Engineer: The target is a bacterial DUF4440 domain-containing protein: MIEEERIREAERARLRALVSADIVTAQRHHAPDFQLITPIGVVLSREQYLGAIAARQLRYLSWEPEEIAVRAYGSAAVIRYRSQLEVIFGGHHVPLSGYWHTDSYEYQDDRWVAVWSQATAVNREFG

The starting nanobody is: EVQLLESGGGLVQPGGSLRLSCAASGRTFDMYGMGWFRQAPGKGREFVATILGTNGPAYYGDSVKGRFTISRDNSKNTAYLQMNSLRAEDTAVYYCAAIGIFGNDPSDPGGYGYWGQGTQVTVSS

Predicted structure:
């Protein structure tokens, strides 16, 4: 219960750092071997991901999570939630859209950090 | 900002082959999916193929599956479309396009943020 809420707050803080482009804080929320799997299926390392945000190539305009489900197992956890998020990548605006997120977390150096993050678009535009 | 330039188009006989290239300028080529679309006169843009990373996955339109192969070389910032067993129906302007990491349907041209000027492929009997 208390540990689950700490994990939820870690995710919310991670998202706030990403939206505000606070790279120093964002780096503290991601493991050195972090990977993001994007909705189109591209895999980014932590360096690629945070580097793109630092260069303003990837810009989160908003990222609003709904309730964050947590399954914790000692020093590891998996979270899952839906969000609304809006992003600009390379000057291309992806309008505010819904996504499912599944993230793995690990407890490292007295804090919870994201290790894997994967997003799936929830949309109505499949042909 | 990414600029895309296609090359390799031309006139070919039915059953022949062509290889199209798409040279990209700008940073972070490896953060884009690279795709090809084509447009025949009086028609909309048709999805041909997309490759998301250096070793795939790759996606193909039904009309070209088995005949066309998409690939990319990130060290050269270039995507390629190998077109084999060409048919008259393949005659079109072929466009290279780039889709950012938050796209969700590689077959939807609306998700692609950057487009080349196109290269003509003509398959003449």
């Amino acid at each position: 219960m208390i540990e689950e809420e700490r994990i939820r707050e870690a995710e919310r803080a991670r998202l706030r750092a990403l939206v505000s482009a606070d790279i120093v804080t964002a780096q503290r929320h991601h493991a050195p071997d972090f990977q993001l799997i994007t909705p189109i299926g591209v895999v980014l390392s932590r360096e690629q991901y945070l580097g793109a945000i630092a260069a303003r190539q990837l810009r989160y305009l908003s990222w609003e999570p709904e309730e964050i489900a947590v399954r914790a197992y000692g020093s590891a956890a998996v979270i899952r939630y839906r969000s609304q998020l809006e992003v600009i990548f390379g000057g291309h605006h992806v309008p505010l859209s819904g996504y499912w997120h599944t993230d793995s977390y690990e407890y490292q150096d007295d804090r919870w950090v994201a290790v894997w993050s994967q997003a799936t678009a929830v949309n109505r535009e499949f042909g | 900002e990414v600029q895309l330039l296609e090359s390799g188009g031309g006139l070919v006989q039915p059953g022949g082959s062509l290889r199209l290239s798409c040279a990209a300028s700008g940073r972070t080529f490896d953060m884009y999916g690279m795709g090809w679309f084509r447009q025949a006169p009086g028609k909309g843009r048709e999805f041909v193929a997309t490759i998301l990373g250096t070793n795939g996955p790759a996606y193909y339109g039904d009309s070209v599956k088995g005949r066309f192969t998409i690939s990319r070389d990130n060290s050269k910032n270039t995507a390629y479309l190998q077109m084999n067993s060409l048919r008259a129906e393949d005659t079109a302007v072929y466009y290279c396009a780039a889709i950012g990491i938050f796209g969700n349907d590689p077959s939807d041209p609306g998700g692609y943020g950057y487009w080349g000027q196109g290269t003509q492929v003509t398959v003449s009997s």

Analyst: Every structure and binding outcome discussed here is a computational prediction, not a measurement.

Engineer: Numbering sequentially along each chain, binder D105 in CDR3 only grazes target I40. What does D105N do?

Analyst: Predicted affinity is about the same, so aspartate stays. Asparagine also just brushes target I40, which suggests that the negative charge matters little here.

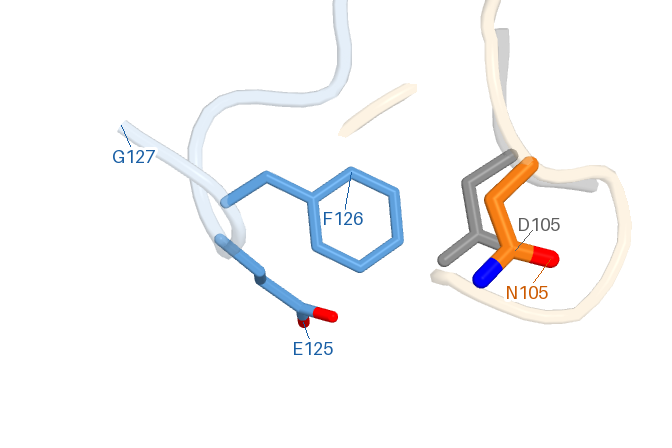
Binder D105N with target E125, F126 and G127, showing the old side chain in gray, the new one in orange and target residues in blue. In every panel, a dashed line is a polar contact in that particular model; the text goes by what most predictions agree on, which may be fewer bonds.

Engineer: Binder F102, also in CDR3, rests against target P39, L58, Y60, L85, V87 and Y99. What about F102I?

Analyst: That replacement is expected to reduce affinity and is dropped. No reliable binding pose emerges, so its contacts are unknown. The shorter, branched isoleucine may fill this hydrophobic pocket less well than a flat aromatic ring.

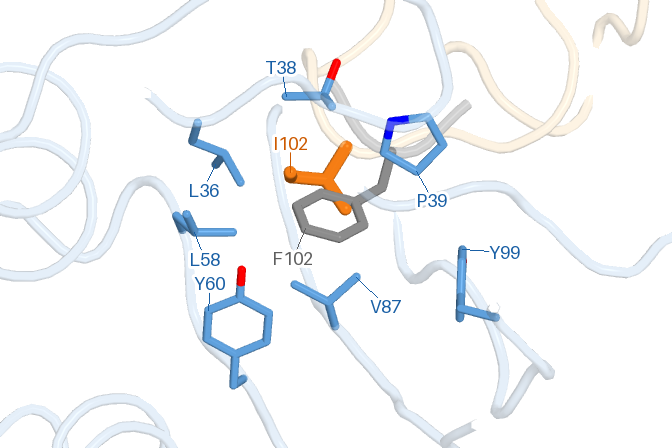
Binder F102I with target L36, T38, P39, L58, Y60, V87 and Y99.

Engineer: Another variant combines Y32R, F102M and G111Y. Binder Y32 in CDR1 lies against target F89, F102 occupies that pocket, and G111 in CDR3 skims target H92. How does it fare?

Analyst: It is computed to be strongly unfavorable, and the starting design stands. The binder cannot be placed with confidence. Losing aromatic packing is a plausible cause, but the variant does not separate the replacements.

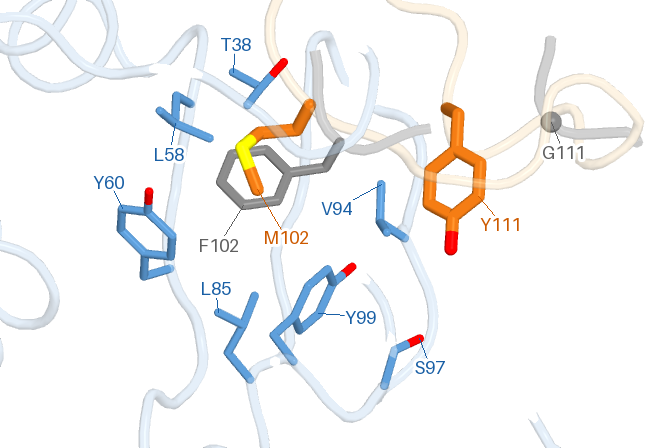
Binder F102M and G111Y with target T38, L58, Y60, L85, V94 and Y99.

Engineer: And Y32R alone, changing the tyrosine beside target F89?

Analyst: It is expected to reduce affinity, so tyrosine is retained. The pose is again uncertain. A flexible, charged arginine is probably a poorer partner for target F89 in this largely nonpolar setting.

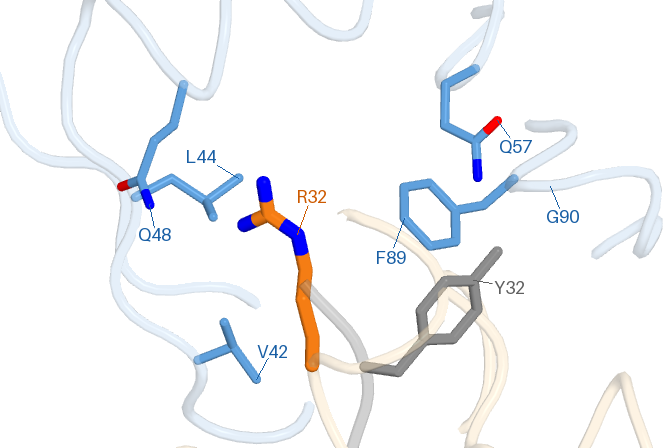
Binder Y32R, laid onto the earlier design's pose, with target V42, L44, Q48, Q57, F89 and G90.

Engineer: Binder Y114 in CDR3 leans on target G90 and hydrogen-bonds to its backbone. What happens with Y114Q?

Analyst: This is computed to be favorable, making it the best design so far. Glutamine keeps the hydrogen bond and gives up the packing. Its amide can serve as a polar partner in place of tyrosine, but the contacts do not explain the gain.

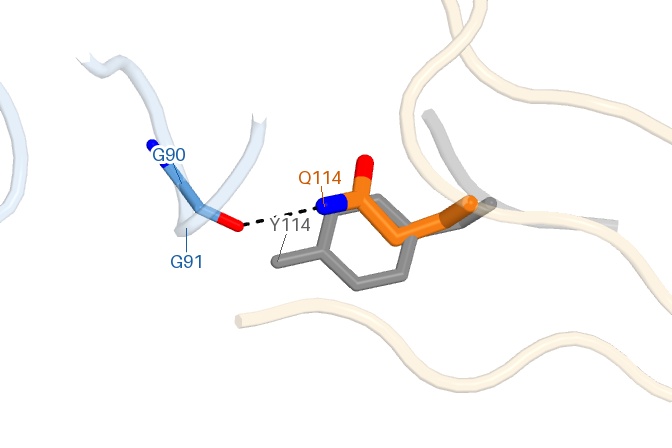
Binder Y114Q with target G90 and G91.

Engineer: What about L52F, I101F and G103F together? Binder L52 in CDR2 touches target I40. In CDR3, I101 makes a backbone hydrogen bond to target T38 and contacts target T38, V42, L44, L58 and F89, while G103 bonds backbone to backbone with target I40.

Analyst: The combination is expected to reduce affinity sharply and is discarded. It has no dependable pose. The added rings may crowd a close-fitting surface, though none can be blamed individually.

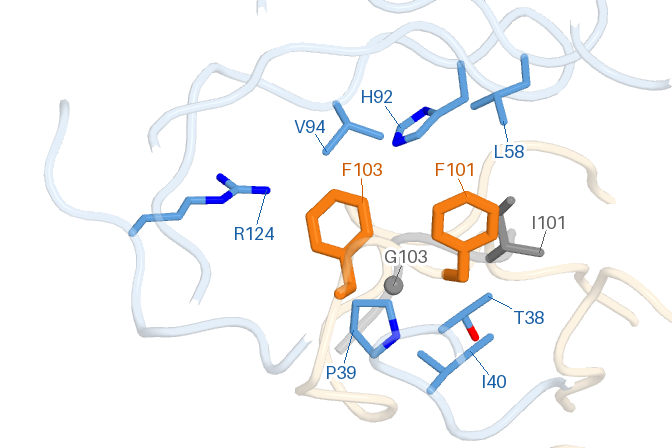
Binder I101F and G103F with target T38, P39, I40, L58, H92 and V94.

Engineer: I101T and G103V change the same binder residues beside target T38 and I40. They come with G110N, at a CDR3 glycine in faint contact with target H92. What is predicted?

Analyst: The set is computed to be highly unfavorable, and none of it is kept. The bound arrangement is unresolved. Threonine might weaken nonpolar packing, or replacing either glycine might strain the loop.

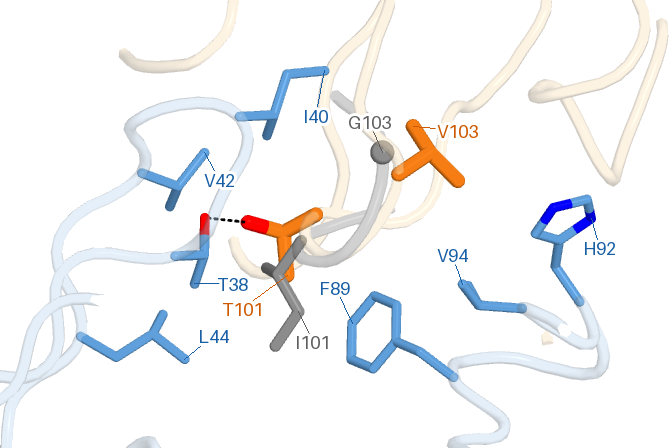
Binder I101T and G103V with target T38, I40, V42, L44 and F89.

Engineer: Consider F102L, D105E and Y112E, all in CDR3. Binder F102 sits in its pocket, now also reaching target V94, while D105 and Y112 lightly touch target I40 and H92, respectively.

Analyst: Together they are expected to reduce affinity greatly, so the best design so far still carries only Y114Q. No trustworthy pose results. As with F102I, loss of the ring is a suspect, although the glutamates could contribute.

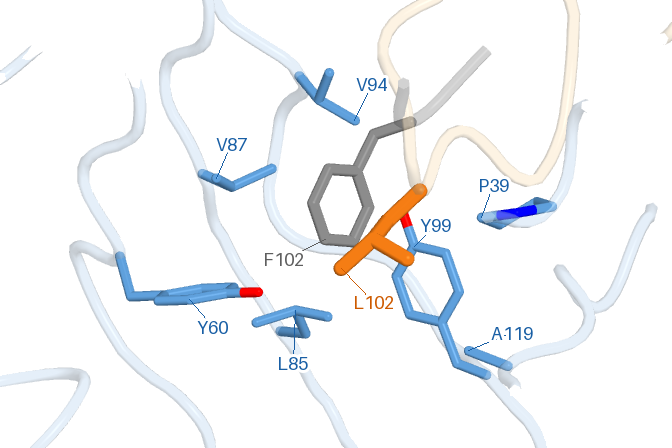
Binder F102L with target P39, Y60, L85, V87, V94 and Y99.

Engineer: Binder I101 has its backbone bond to target T38 and lies across target T38, V42, L44, L58 and F89. How does I101P compare?

Analyst: Proline is expected to enhance affinity and is carried forward with Y114Q. It keeps the bond and all that packing except with target L58. Binder T28 gains contact with target Q57, and binder F102 trades target P39, Y60 and L85 for L36 and T38. Proline restricts the backbone, so it may hold CDR3 in a binding shape while still offering a nonpolar surface.

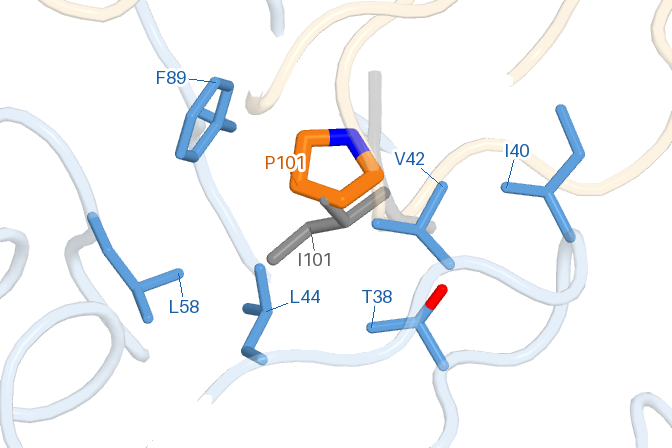
Binder I101P with target T38, I40, V42, L44, L58 and F89.

Engineer: That proline now meets target T38, V42, L44 and F89. What does P101G do?

Analyst: It is computed to be very unfavorable, so proline remains. Glycine keeps the backbone bond to target T38 and adds one to target I40, but the side-chain packing disappears. Binder T28 also leaves target Q57, and binder F102 exchanges target L36 for P39. Hydrogen bonds apparently cannot make up for lost packing and a looser loop.

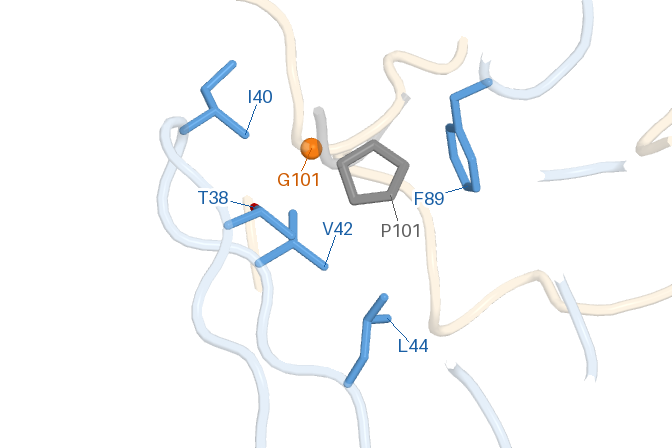
Binder P101G with target T38, I40, V42, L44 and F89.

Engineer: How about M31F, G100D and G113L? Binder M31 in CDR1 contacts target L44 and F89. In CDR3, G100 brushes target I40 and F89, and G113 just reaches target H92.

Analyst: This variant is expected to reduce affinity and is set aside. Binder F31 meets target Q48, A52, Q57 and F89. Binder D100 and L113 both press against target F89 and H92, with D100 hydrogen-bonding to the histidine, and binder L52 gains target G41. However, binder P101 stops packing against target T38, and binder Q114 loses its bond to target G90. The added bulk or charge may disturb the existing fit.

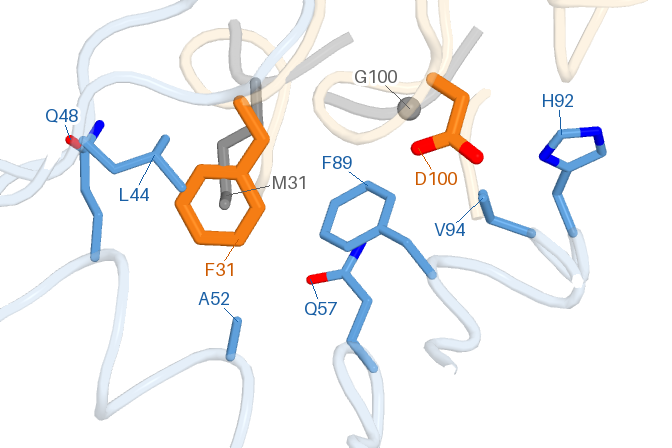
Binder M31F and G100D with target L44, Q48, A52, Q57, F89 and H92.

Engineer: Binder N104 in CDR3 has only glancing contact with target P39, V94, S97, Y99 and A121. What comes of N104T?

Analyst: It is computed to be roughly neutral and is not adopted. Threonine settles against target A121, but that small contact seems to add little.

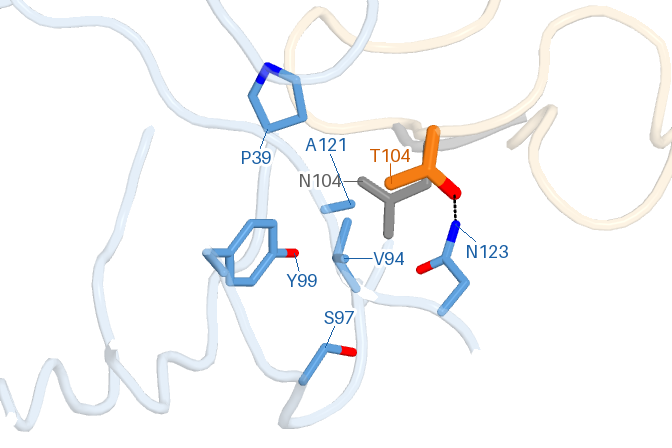
Binder N104T with target P39, V94, S97, Y99, A121 and N123.

Engineer: And G113Q, at the binder glycine that skims target H92?

Analyst: Expected affinity hardly moves, leaving the best design so far as it is. Glutamine lies against target H92 and hydrogen-bonds to the backbone of target F89. Binder L52 gains target G41, and binder P101 adds a backbone bond with target I40. Binder F102 gains target P39 but loses L36, T38 and F89, so the changes may cancel out.

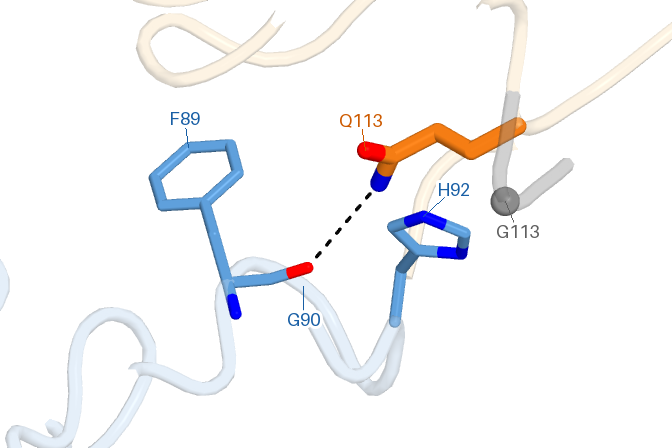
Binder G113Q with target F89, G90 and H92.

Engineer: Binder Y112 also makes only slight contact with target H92. What is the effect of Y112T?

Analyst: No clear change in affinity is predicted, and tyrosine stays. Threonine grazes target H92 and V94, and binder L52 picks up target G41. Binder I99 loses target I40, and binder Q114 loses its bond to target G90. The ring at this position appears to contribute little.

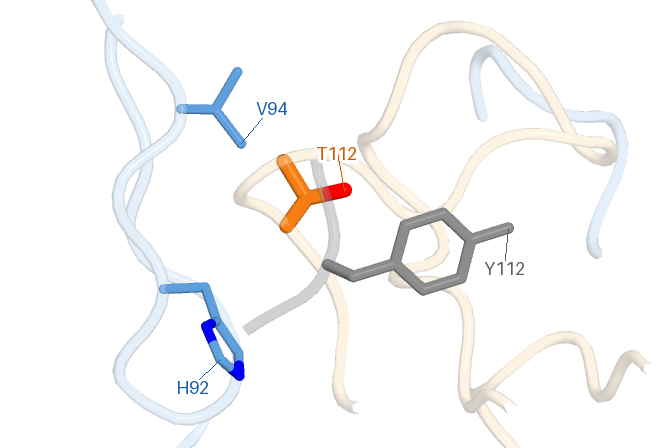
Binder Y112T with target H92 and V94.

Engineer: Take D30R and Y32F in CDR1 with G100P in CDR3. Binder D30 brushes target Q48, Y32 rests on target F89, and G100 lightly touches target I40 and F89.

Analyst: That combination is computed to be strongly unfavorable and is dropped. Binder R30 and F32 keep much the same contacts, while P100 lies against target F89, H92 and V94. The hydrogen bonds from binder T28 to target Q57 and binder Q114 to target G90 vanish, as does packing of binder P106 against target I40. The loops may have shifted, but no single replacement can be held responsible.

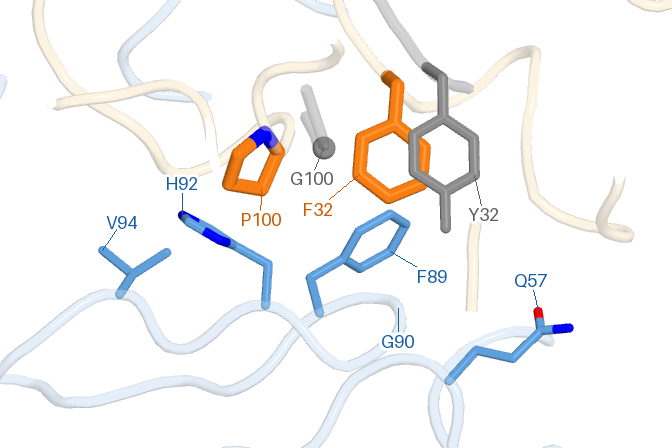
Binder G100P and Y32F with target Q57, F89, G90, H92 and V94.

Engineer: Binder T28 in CDR1 touches target Q57 and hydrogen-bonds to it. What about T28F?

Analyst: It is expected to enhance affinity, and joins I101P and Y114Q. Phenylalanine gives up the hydrogen bond but spreads across target A52, A55 and Q57. Binder P101 gains a backbone bond with target I40, and binder F102 gains target P39. The small helical alanines probably leave a shallow nonpolar surface that a ring covers better than threonine.

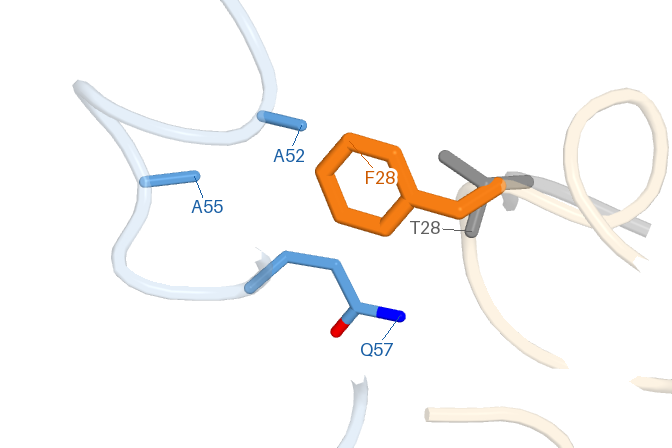
Binder T28F with target A52, A55 and Q57.

Engineer: In this design, binder D105 just reaches target E125. How does D105S fare?

Analyst: Predicted affinity is essentially unchanged, so aspartate is kept. Serine makes no consistent contact with the target. As with D105N, the position seems too peripheral for its charge to matter.

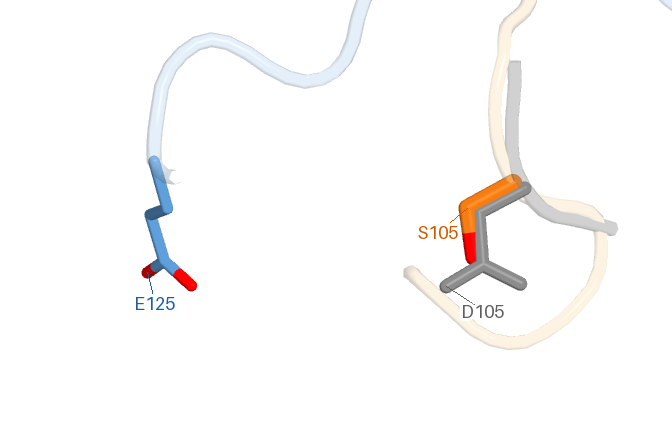
Binder D105S with target E125.

Engineer: What about G103M, N104T and G113Q together? Binder G103 bonds backbone to backbone with target I40, N104 skims target P39, Y99 and A121, and G113 grazes target H92.

Analyst: The variant is computed to be favorable, and all its replacements are kept. Binder M103 preserves the backbone bond, and T104 brushes target P39, I40 and A121. Binder Q113 bonds to the backbone of target F89 and rests on target H92, while binder Q114 loses its bond to target G90. N104T and G113Q are each neutral in an earlier design, but G103M is never seen alone, so the gain could come from methionine or from the combination. The contacts do not settle it.

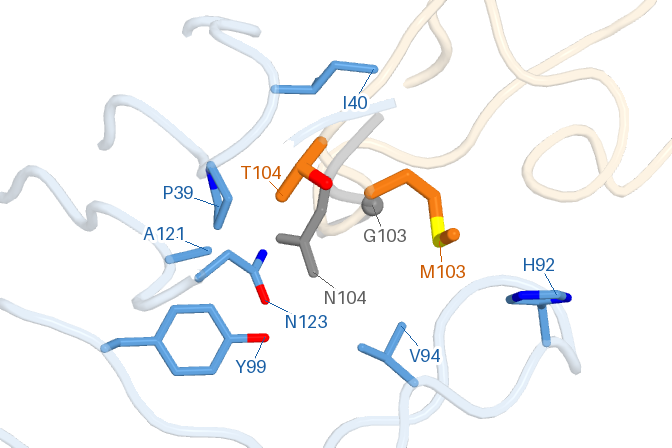
Binder G103M and N104T with target P39, I40, H92, V94, Y99 and A121.

Engineer: Which design is best overall?

Analyst: The one carrying T28F, I101P, G103M, N104T, G113Q and Y114Q. Together these are expected to enhance affinity greatly over the start, and the interface is predicted with confidence. Its sequence is: EVQLLESGGGLVQPGGSLRLSCAASGRFFDMYGMGWFRQAPGKGREFVATILGTNGPAYYGDSVKGRFTISRDNSKNTAYLQMNSLRAEDTAVYYCAAIGPFMTDPSDPGGYQQWGQGTQVTVSS

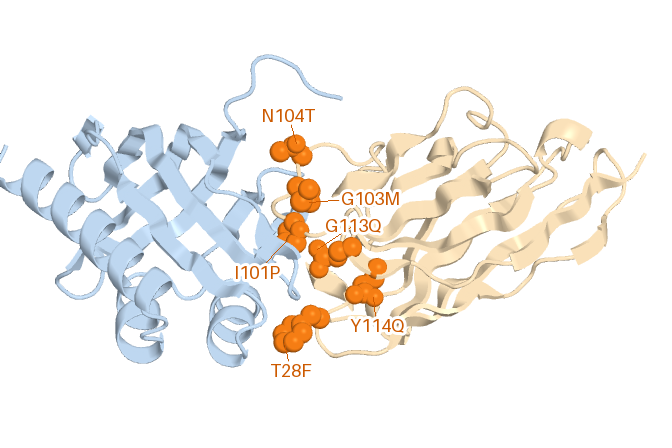
The whole final complex, with the target pale blue, the binder pale orange and side chains that differ from the start as orange spheres.

Engineer: What does this target want from a binder?

Analyst: The predictions favor a CDR3 that combines backbone hydrogen bonds with nonpolar packing. At binder 101 they prefer proline, bonding to target T38 and I40 and covering target V42 and F89. At 102 they prefer phenylalanine, against target P39, L58, V87 and F89. Binder 103 pairs with the backbone of target I40, which either glycine or methionine can do. Binder L52, I99 and P106 surround that isoleucine, though their individual contributions are untested.

In CDR1, they favor aromatic rings at binder 28, over target A52 and Q57, and at 32, beside target F89. Binder M31 adds nonpolar contact, and D30 bonds to target Q48. Glutamine is preferred to tyrosine at binder 114 and fits at 113, while the single replacements at 104, 105 and 112 make little difference.

The predictions argue against glycine at binder 101, isoleucine at 102 and arginine at 32. Other replacements of F102, and those of G100, appear only in unfavorable combinations, so they call for caution. Extra contacts alone do not ensure higher predicted affinity, particularly when existing packing is lost.